Student: How does a nanobody grip a largely helical site where greasy tryptophans and leucines lie among polar glutamines and charged lysines? The target is an HdeA/HdeB family protein from Alphaproteobacteria.

Target: MYRYAFIAMLAASPLAAAETKEQSCQYQSDVVAAIQQARLDRVKERDVPAAVAATNPTWPASYNNAIPLIAPWVYQQKMGDIRNKDLSEAWLELCLKQ

Starting nanobody, numbered sequentially: EVQLLESGGGLVQPGGSLRLSCAASGRSISGYIMAWFRQAPGKERELVSEIMTSSFTRYADSVKGRFTISRDNSKNTLYLQMNSLKPEDTAVYYCNAKNLVNFPGREYWGQGTLVTVSS

Predicted starting complex, target first:
């Protein structure tokens, strides 16, 4: 019976201490950018989680929980705004004001 | 954590205007996606408008061109300017705040303010 490696117990320290507010907001803005790109690529809203996963993202996996919450908002924007405006930059600004 | 209190509702004739306010306390709304929802008697609650930034808003088709959402972060307040009101706009209007990533999908709701559009 192995159940799990010890790693989570002792090594969790380095993982838990990794993120500043600035780094967290950057990760969130990267998620937004990936969703915006998926819409530019004409991915259906329902397929966005799979499409974003396929980009081999570098953010911690817990940030994927935001995709179903953010994607509806991105997909309701005018396509002209999606083509011409940087939603990730706006998201970063919003996040840093928290 | 965030408390939301709507005001500005009332009785108005068709074609009239109202401005709703949502005063927030507990935390600054500057990092939140803010929205107005409404619920008419016997109907499901529906999104009226949502604002992330002044450049990123959305509106229900039924209110486009008539309603304007805005926020004033220095006053910690969300607004809804409602013009050209119709009887179909009669509903309880709710303020909503979302924090999507730093706090797993939490939503906060106000108690609502009643808007009645009737001749």
């Amino acid at each position: 019976m192995y159940r799990y490696a010890f790693i989570a117990m002792l090594a969790a320290s380095p993982l838990a201490a990794a993120e500043t507010k600035e780094q967290s907001c950057q990760y969130q803005s990267d998620v937004v950018a990936a969703i915006q790109q998926a819409r530019l690529d004409r991915v259906k809203e329902r397929d966005v989680p799979a499409a974003v996963a396929a980009t081999n993202p570098t953010w911690p996996a817990s940030y994927n929980n935001a995709i179903p919450l953010i994607a509806p908002w991105v997909y309701q924007q005018k396509m002209g705004d999606i083509r011409n405006k940087d939603l990730s930059e706006a998201w970063l600004e919003l996040c840093l004001k928290q | 954590e965030v408390q939301l209190l709507e005001s500005g509702g009332g009785l108005v004739q068709p074609g009239g205007s109202l401005r709703l306010s949502c005063a927030a306390s507990g935390r600054s709304i500057s990092g939140y996606i803010m929205a107005w929802f409404r619920q008419a008697p016997g109907k499901e609650r529906e999104l009226v408008s949502e604002i992330m930034t002044s450049s990123f808003t959305r509106y229900a088709d039924s209110v486009k061109g008539r309603f304007t959402i805005s926020r004033d972060n220095s006053k910690n307040t969300l607004y809804l300017q409602m013009n050209s009101l119709k009887p179909e706009d009669t509903a309880v209007y709710y303020c909503n705040a979302k924090n999507l990533v730093n706090f797993p999908g939490r939503e906060y709701w106000g108690q609502g303010t009643l808007v009645t559009v009737s001749s």

Tutor: It has to cover nonpolar surface without stranding polar groups. All structures and outcomes here are predictions, with no experiment behind them.

Student: Take G31T with P104S. In CDR1, Gly31 makes a backbone hydrogen bond to target Gln98; in CDR3, Pro104 has no lasting contact.

Tutor: This mutant scores far above the start, so both changes carry forward. Thr31 keeps the bond and rests against target Lys97, while Ser104 stays free. Added packing or altered loop flexibility could be responsible.

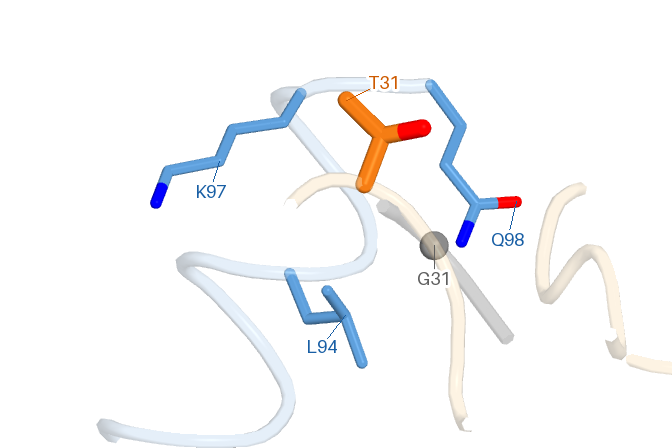
G31T, old side chain gray and new orange, with target Leu94, Lys97 and Gln98 in blue. Here and below, any dashes link polar atoms that lie close in one sampled model; the description keeps to bonds found in a majority of the models.

Student: What about I51E with N99F? Ile51 in CDR2 grazes target Trp73, and Asn99 in CDR3 lies against target Gln98.

Tutor: It scores far below the best design so far. Phe99 still meets Gln98, but Glu51 touches nothing steadily, and two backbone bonds to the target disappear. Charge at the usually inward-facing position 51 may disturb CDR2.

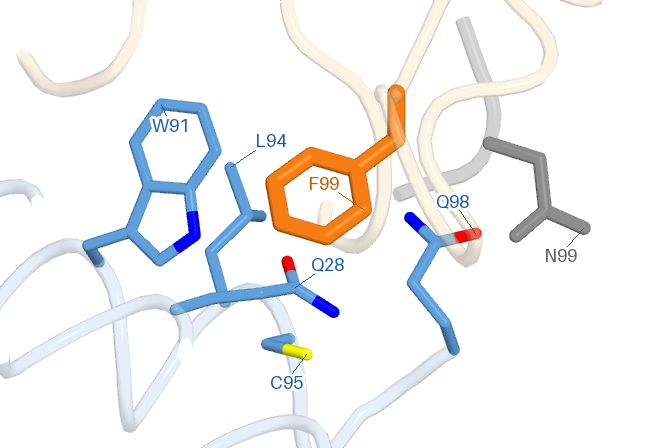
N99F with target Gln28, Trp91 and Gln98.

Student: And E50F with K98V? Glu50 hydrogen-bonds to target Trp73; binder Lys98 brushes target Gln98.

Tutor: Far inferior by the score, with no reliable placement. Phenylalanine cannot accept that hydrogen bond, though K98V may contribute.

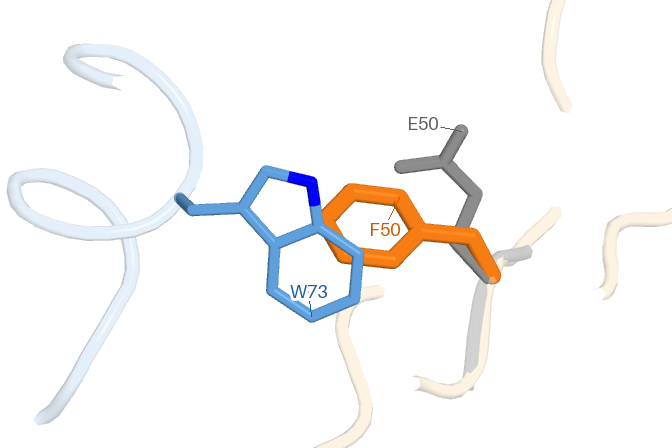
E50F laid onto the earlier pose, beside target Trp73.

Student: T31L with Y32F? Thr31 contacts target Lys97 and Gln98, while Tyr32 skims target Leu94 and Gln98.

Tutor: The pair scores far below. Both positions keep their contacts, yet Glu50 loses its bond to target Trp73, suggesting an indirect cost.

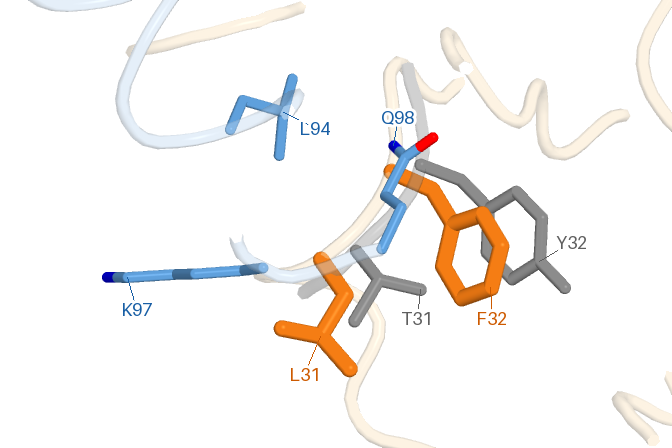
T31L and Y32F with target Leu94, Lys97 and Gln98.

Student: R27K with L100F? Arg27 grazes target Lys97 and Gln98. Leu100 nestles against target Trp91, Leu94 and Cys95, with backbone bonds to Gln28 and Gln98.

Tutor: By the score, that is greatly inferior. Lys27 loses touch, and Phe100 retains only Trp91. A rigid ring may fit poorly where branched leucine sits.

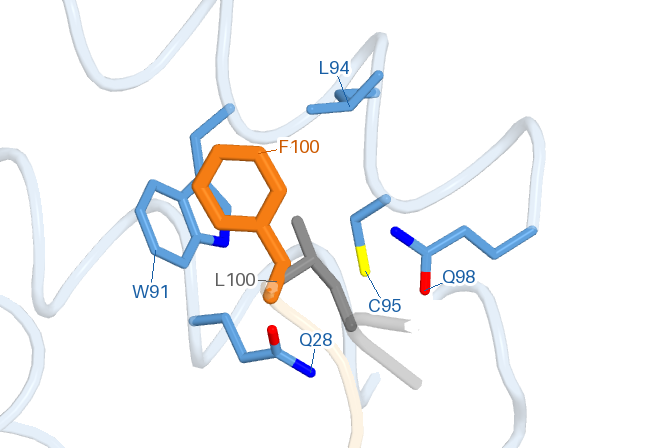
L100F with target Trp91, Leu94 and Cys95.

Student: How does T53S fare? Thr53 only just reaches target Ala90.

Tutor: It scores far below, and its docking is uncertain. So faint a contact doesn't explain the cost of losing a methyl group.

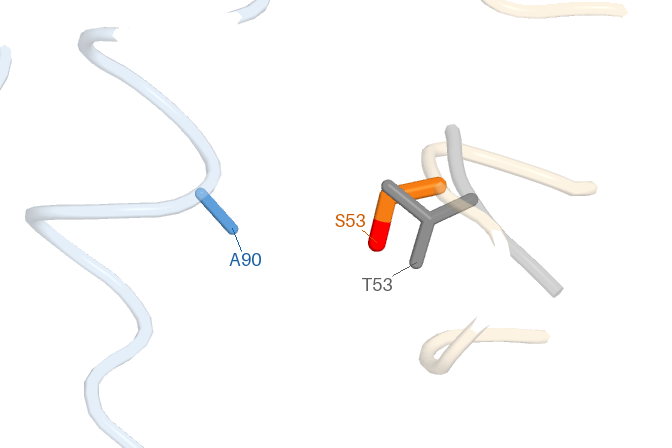
T53S beside target Ala90.

Student: N102D with E107S? Asn102 hydrogen-bonds to target Ser24; Glu107 has no steady partner.

Tutor: This mutant is far inferior by the score and lacks a dependable pose. Aspartate's side chain cannot donate a hydrogen bond, which may matter, but neither change is isolated.

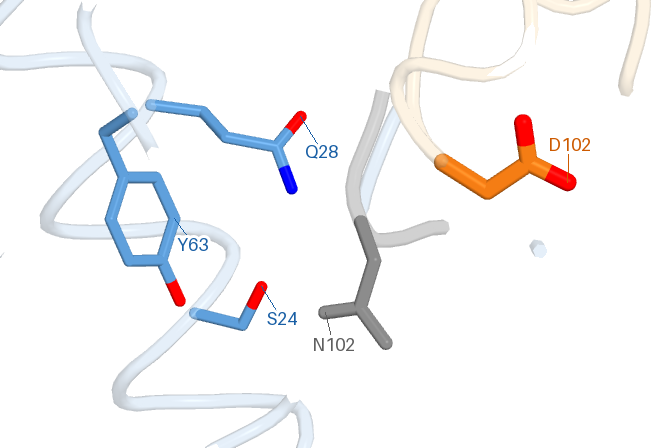
N102D with target Ser24, Gln28 and Tyr63.

Student: S30Y with T57N? Ser30 brushes target Leu94 and Lys97, and Thr57 has a backbone bond to target Gln77.

Tutor: Together they score far below. Tyr30 leans on Lys97, but Asn57 loses the bond, and binder Ile33 leaves target Trp91 and Leu94. Those losses probably outweigh the gain.

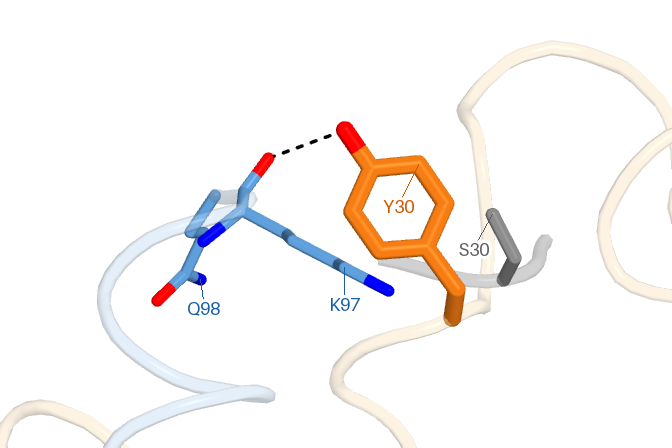
S30Y with target Lys97 and Gln98.

Student: What about T53I, at the threonine grazing target Ala90?

Tutor: It is heavily inferior by the score, with no trustworthy placement. Isoleucine swaps the hydroxyl for nonpolar bulk, but the contacts leave the cause open.

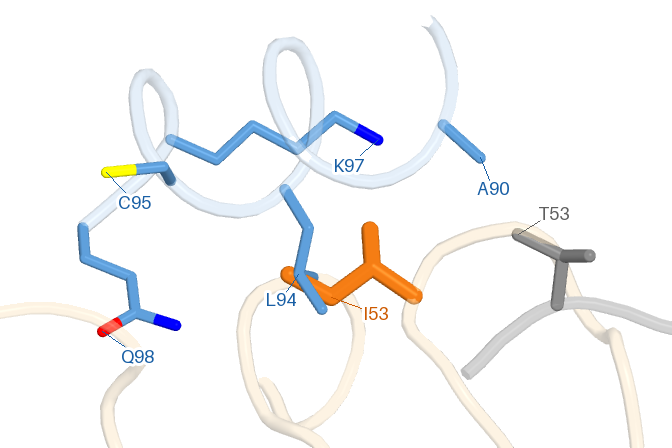
T53I laid onto the earlier pose, with target Ala90, Leu94 and Lys97.

Student: Y32E with T53E? Tyr32 lightly touches target Leu94 and Gln98, as Thr53 does Ala90.

Tutor: It scores about level, so neither change is kept. In a shifted pose, Glu32 skims Leu94 and Glu53 forms a salt bridge with target Lys97. That pairing may offset lost packing on target Trp73, Leu87 and Trp91.

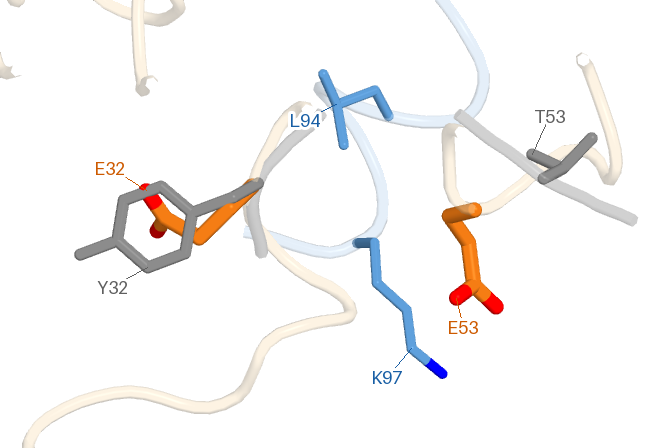
T53E and Y32E with target Leu94 and Lys97, the old binder laid onto the new pose.

Student: T31G with K98Y? Thr31 meets target Lys97 and Gln98, and binder Lys98 scarcely reaches that glutamine.

Tutor: This scores far below, without a credible pose. Tyrosine might distort the base of CDR3, though the two effects cannot be separated.

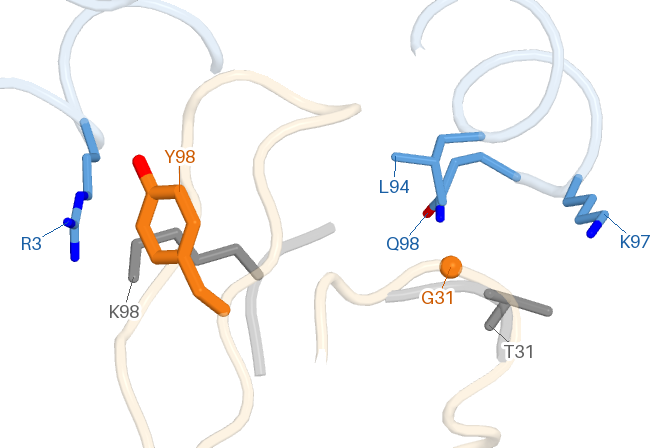
T31G and K98Y with target Leu94, Lys97 and Gln98.

Student: And R58S? Arg58 in CDR2 lies against target Trp73 and Gln76.

Tutor: It is superior by the score and becomes the best design so far. Ser58 merely grazes target Asp81, but the pose shifts: Glu50 gains a hydrogen bond to target Gln77, and Thr53 meets target Glu93, while Ile33 leaves target Trp91 and Leu94. Removing the long, charged side chain may let the binder reseat.

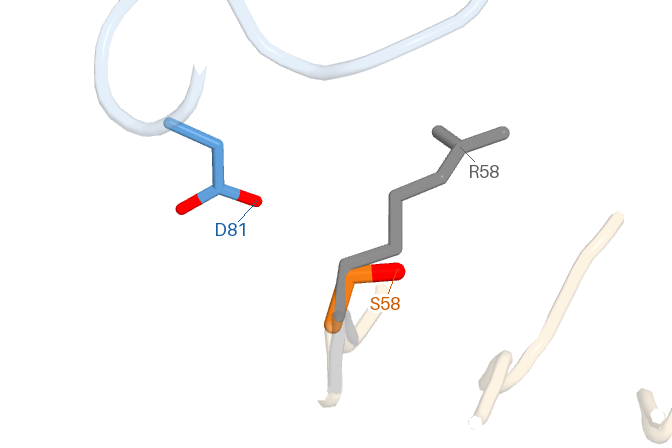
R58S with target Asp81, the old binder laid onto the new pose.

Student: V101F with F103Y? Val101 now touches target Trp91, Leu94 and Cys95; Phe103 covers target Tyr63 and Ala66.

Tutor: That scores far below the R58S design. Phe101 reaches target Gln28, Ala66, Ile70 and Trp91, while Tyr103 loses steady contact. The new ring at 101 may displace its neighbour.

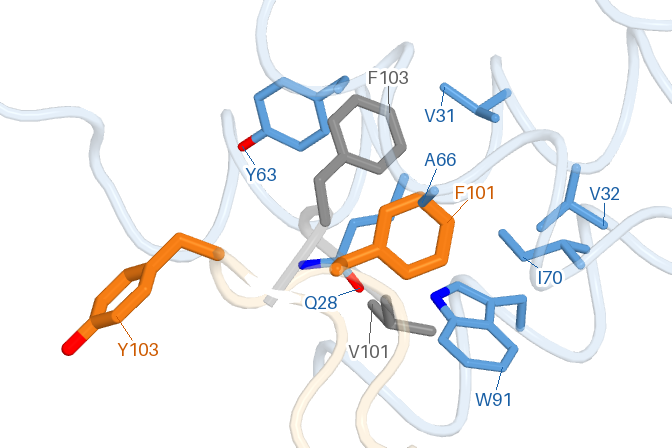
V101F and F103Y with target Tyr63, Ala66 and Trp91, the old binder laid onto the new pose.

Student: T31G with Y32D? Thr31 rests on target Lys97 and Gln98, and Tyr32 brushes target Leu94.

Tutor: This mutant scores above the best design so far, and both changes stay. Gly31 and Asp32 touch only lightly, while target Gln98 trades a bond with Asn102 for packing with Val101. The contacts offer no clear reason, but threonine at 31 is evidently dispensable here.

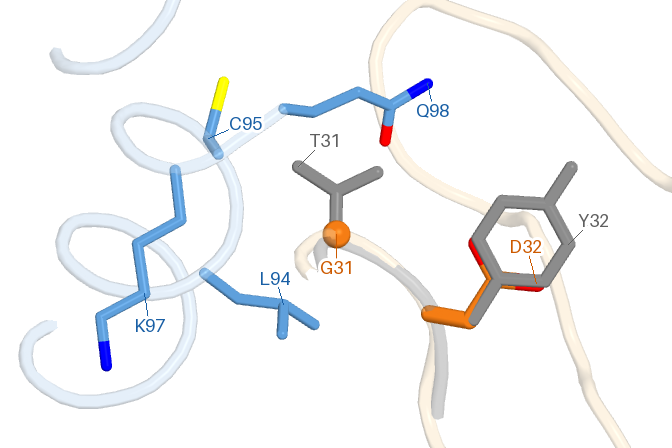
T31G and Y32D with target Leu94, Lys97 and Gln98.

Student: M52F? Met52 sits among target Trp73, Ala90 and Trp91.

Tutor: By the score it is far inferior. Phe52 keeps Trp73 but exchanges the others for target Leu94, and Thr57 loses a backbone bond to target Lys85. Flexible methionine probably follows this surface better.

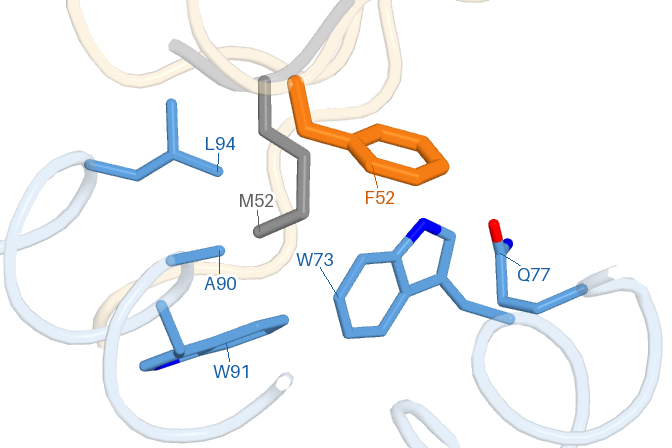
M52F with target Trp73, Ala90, Trp91 and Leu94.

Student: T53S with S104D? Thr53 presses on target Glu93; Ser104 skims target Leu69.

Tutor: The pair scores below. Ser53 hardly reaches Glu93, and Asp104 has no stable contact. The missing methyl may cost packing, although S104D could share the blame.

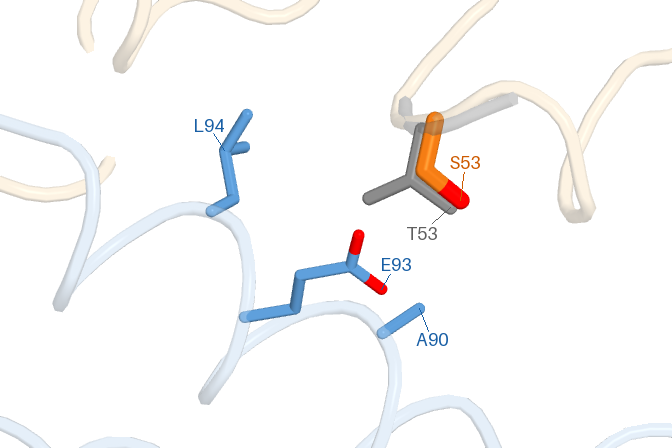
T53S with target Ala90, Glu93 and Leu94.

Student: L100W? Leu100 contacts target Trp73 and Trp91.

Tutor: It scores far below, even though Trp100 keeps both and adds target Leu69 and Ile70. The contacts don't explain this; as with phenylalanine, the ring may be an awkward shape.

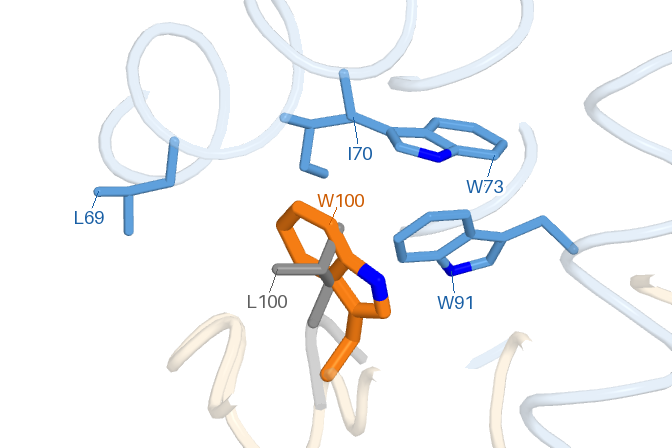
L100W with target Leu69, Ile70, Trp73 and Trp91.

Student: F56Q? Phe56 lies across target Lys85, Leu87 and Ala90.

Tutor: This mutant is far inferior by the score, and no convincing pose emerges. A polar amide probably cannot replace a ring covering leucine, alanine and lysine's hydrocarbon stem.

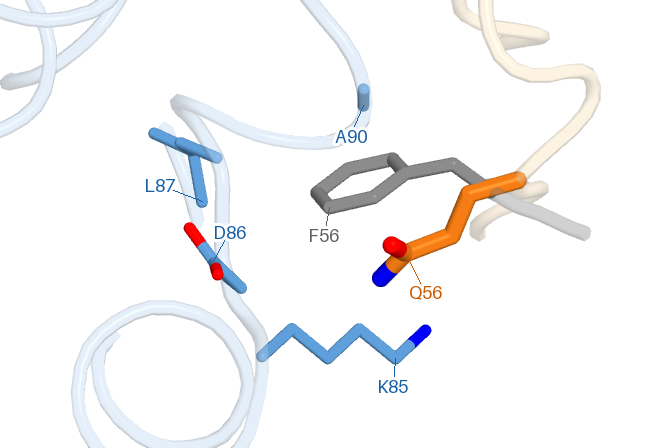
F56Q laid onto the earlier pose, with target Lys85, Leu87 and Ala90.

Student: Which design is best overall?

Tutor: The one carrying Y32D, R58S and P104S, with Gly31 restored. It scores far above the start, and its interface is confidently predicted.

Final sequence: EVQLLESGGGLVQPGGSLRLSCAASGRSISGDIMAWFRQAPGKERELVSEIMTSSFTSYADSVKGRFTISRDNSKNTLYLQMNSLKPEDTAVYYCNAKNLVNFSGREYWGQGTLVTVSS

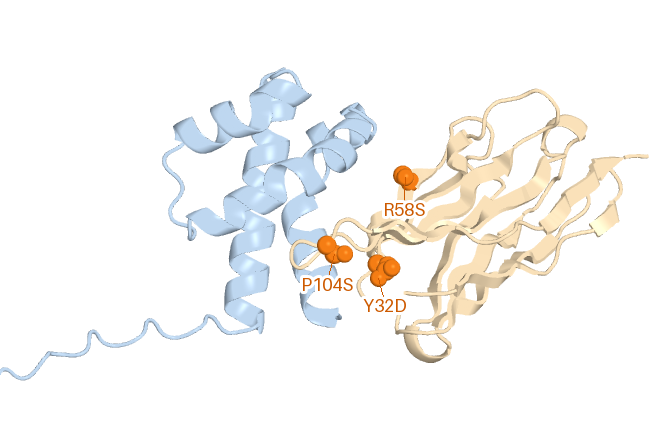
The final complex, target pale blue and binder pale orange, with side chains differing from the start as orange spheres.

Student: So what does this target want from a binder?

Tutor: The predictions favor flexible or branched nonpolar side chains against target Trp73 and Trp91, supplied by binder Ile33, Met52, Leu100 and Val101. Aromatic rings suit the flanks: Phe56 on target Leu87 and Ala90, and Phe103 on target Tyr63 and Ala66.

Polar partners complete the modelled interface. Glu50 accepts hydrogen bonds from target Trp73 and Gln77, Asn99 and Asn102 bond to target Gln98 and Gln28 respectively, and framework Asp61 pairs with target Lys78.

The predictions also favor a small serine at binder position 58, and threonine over serine or isoleucine at 53. They argue against aromatic bulk at 52 or 100 and against a polar replacement for Phe56.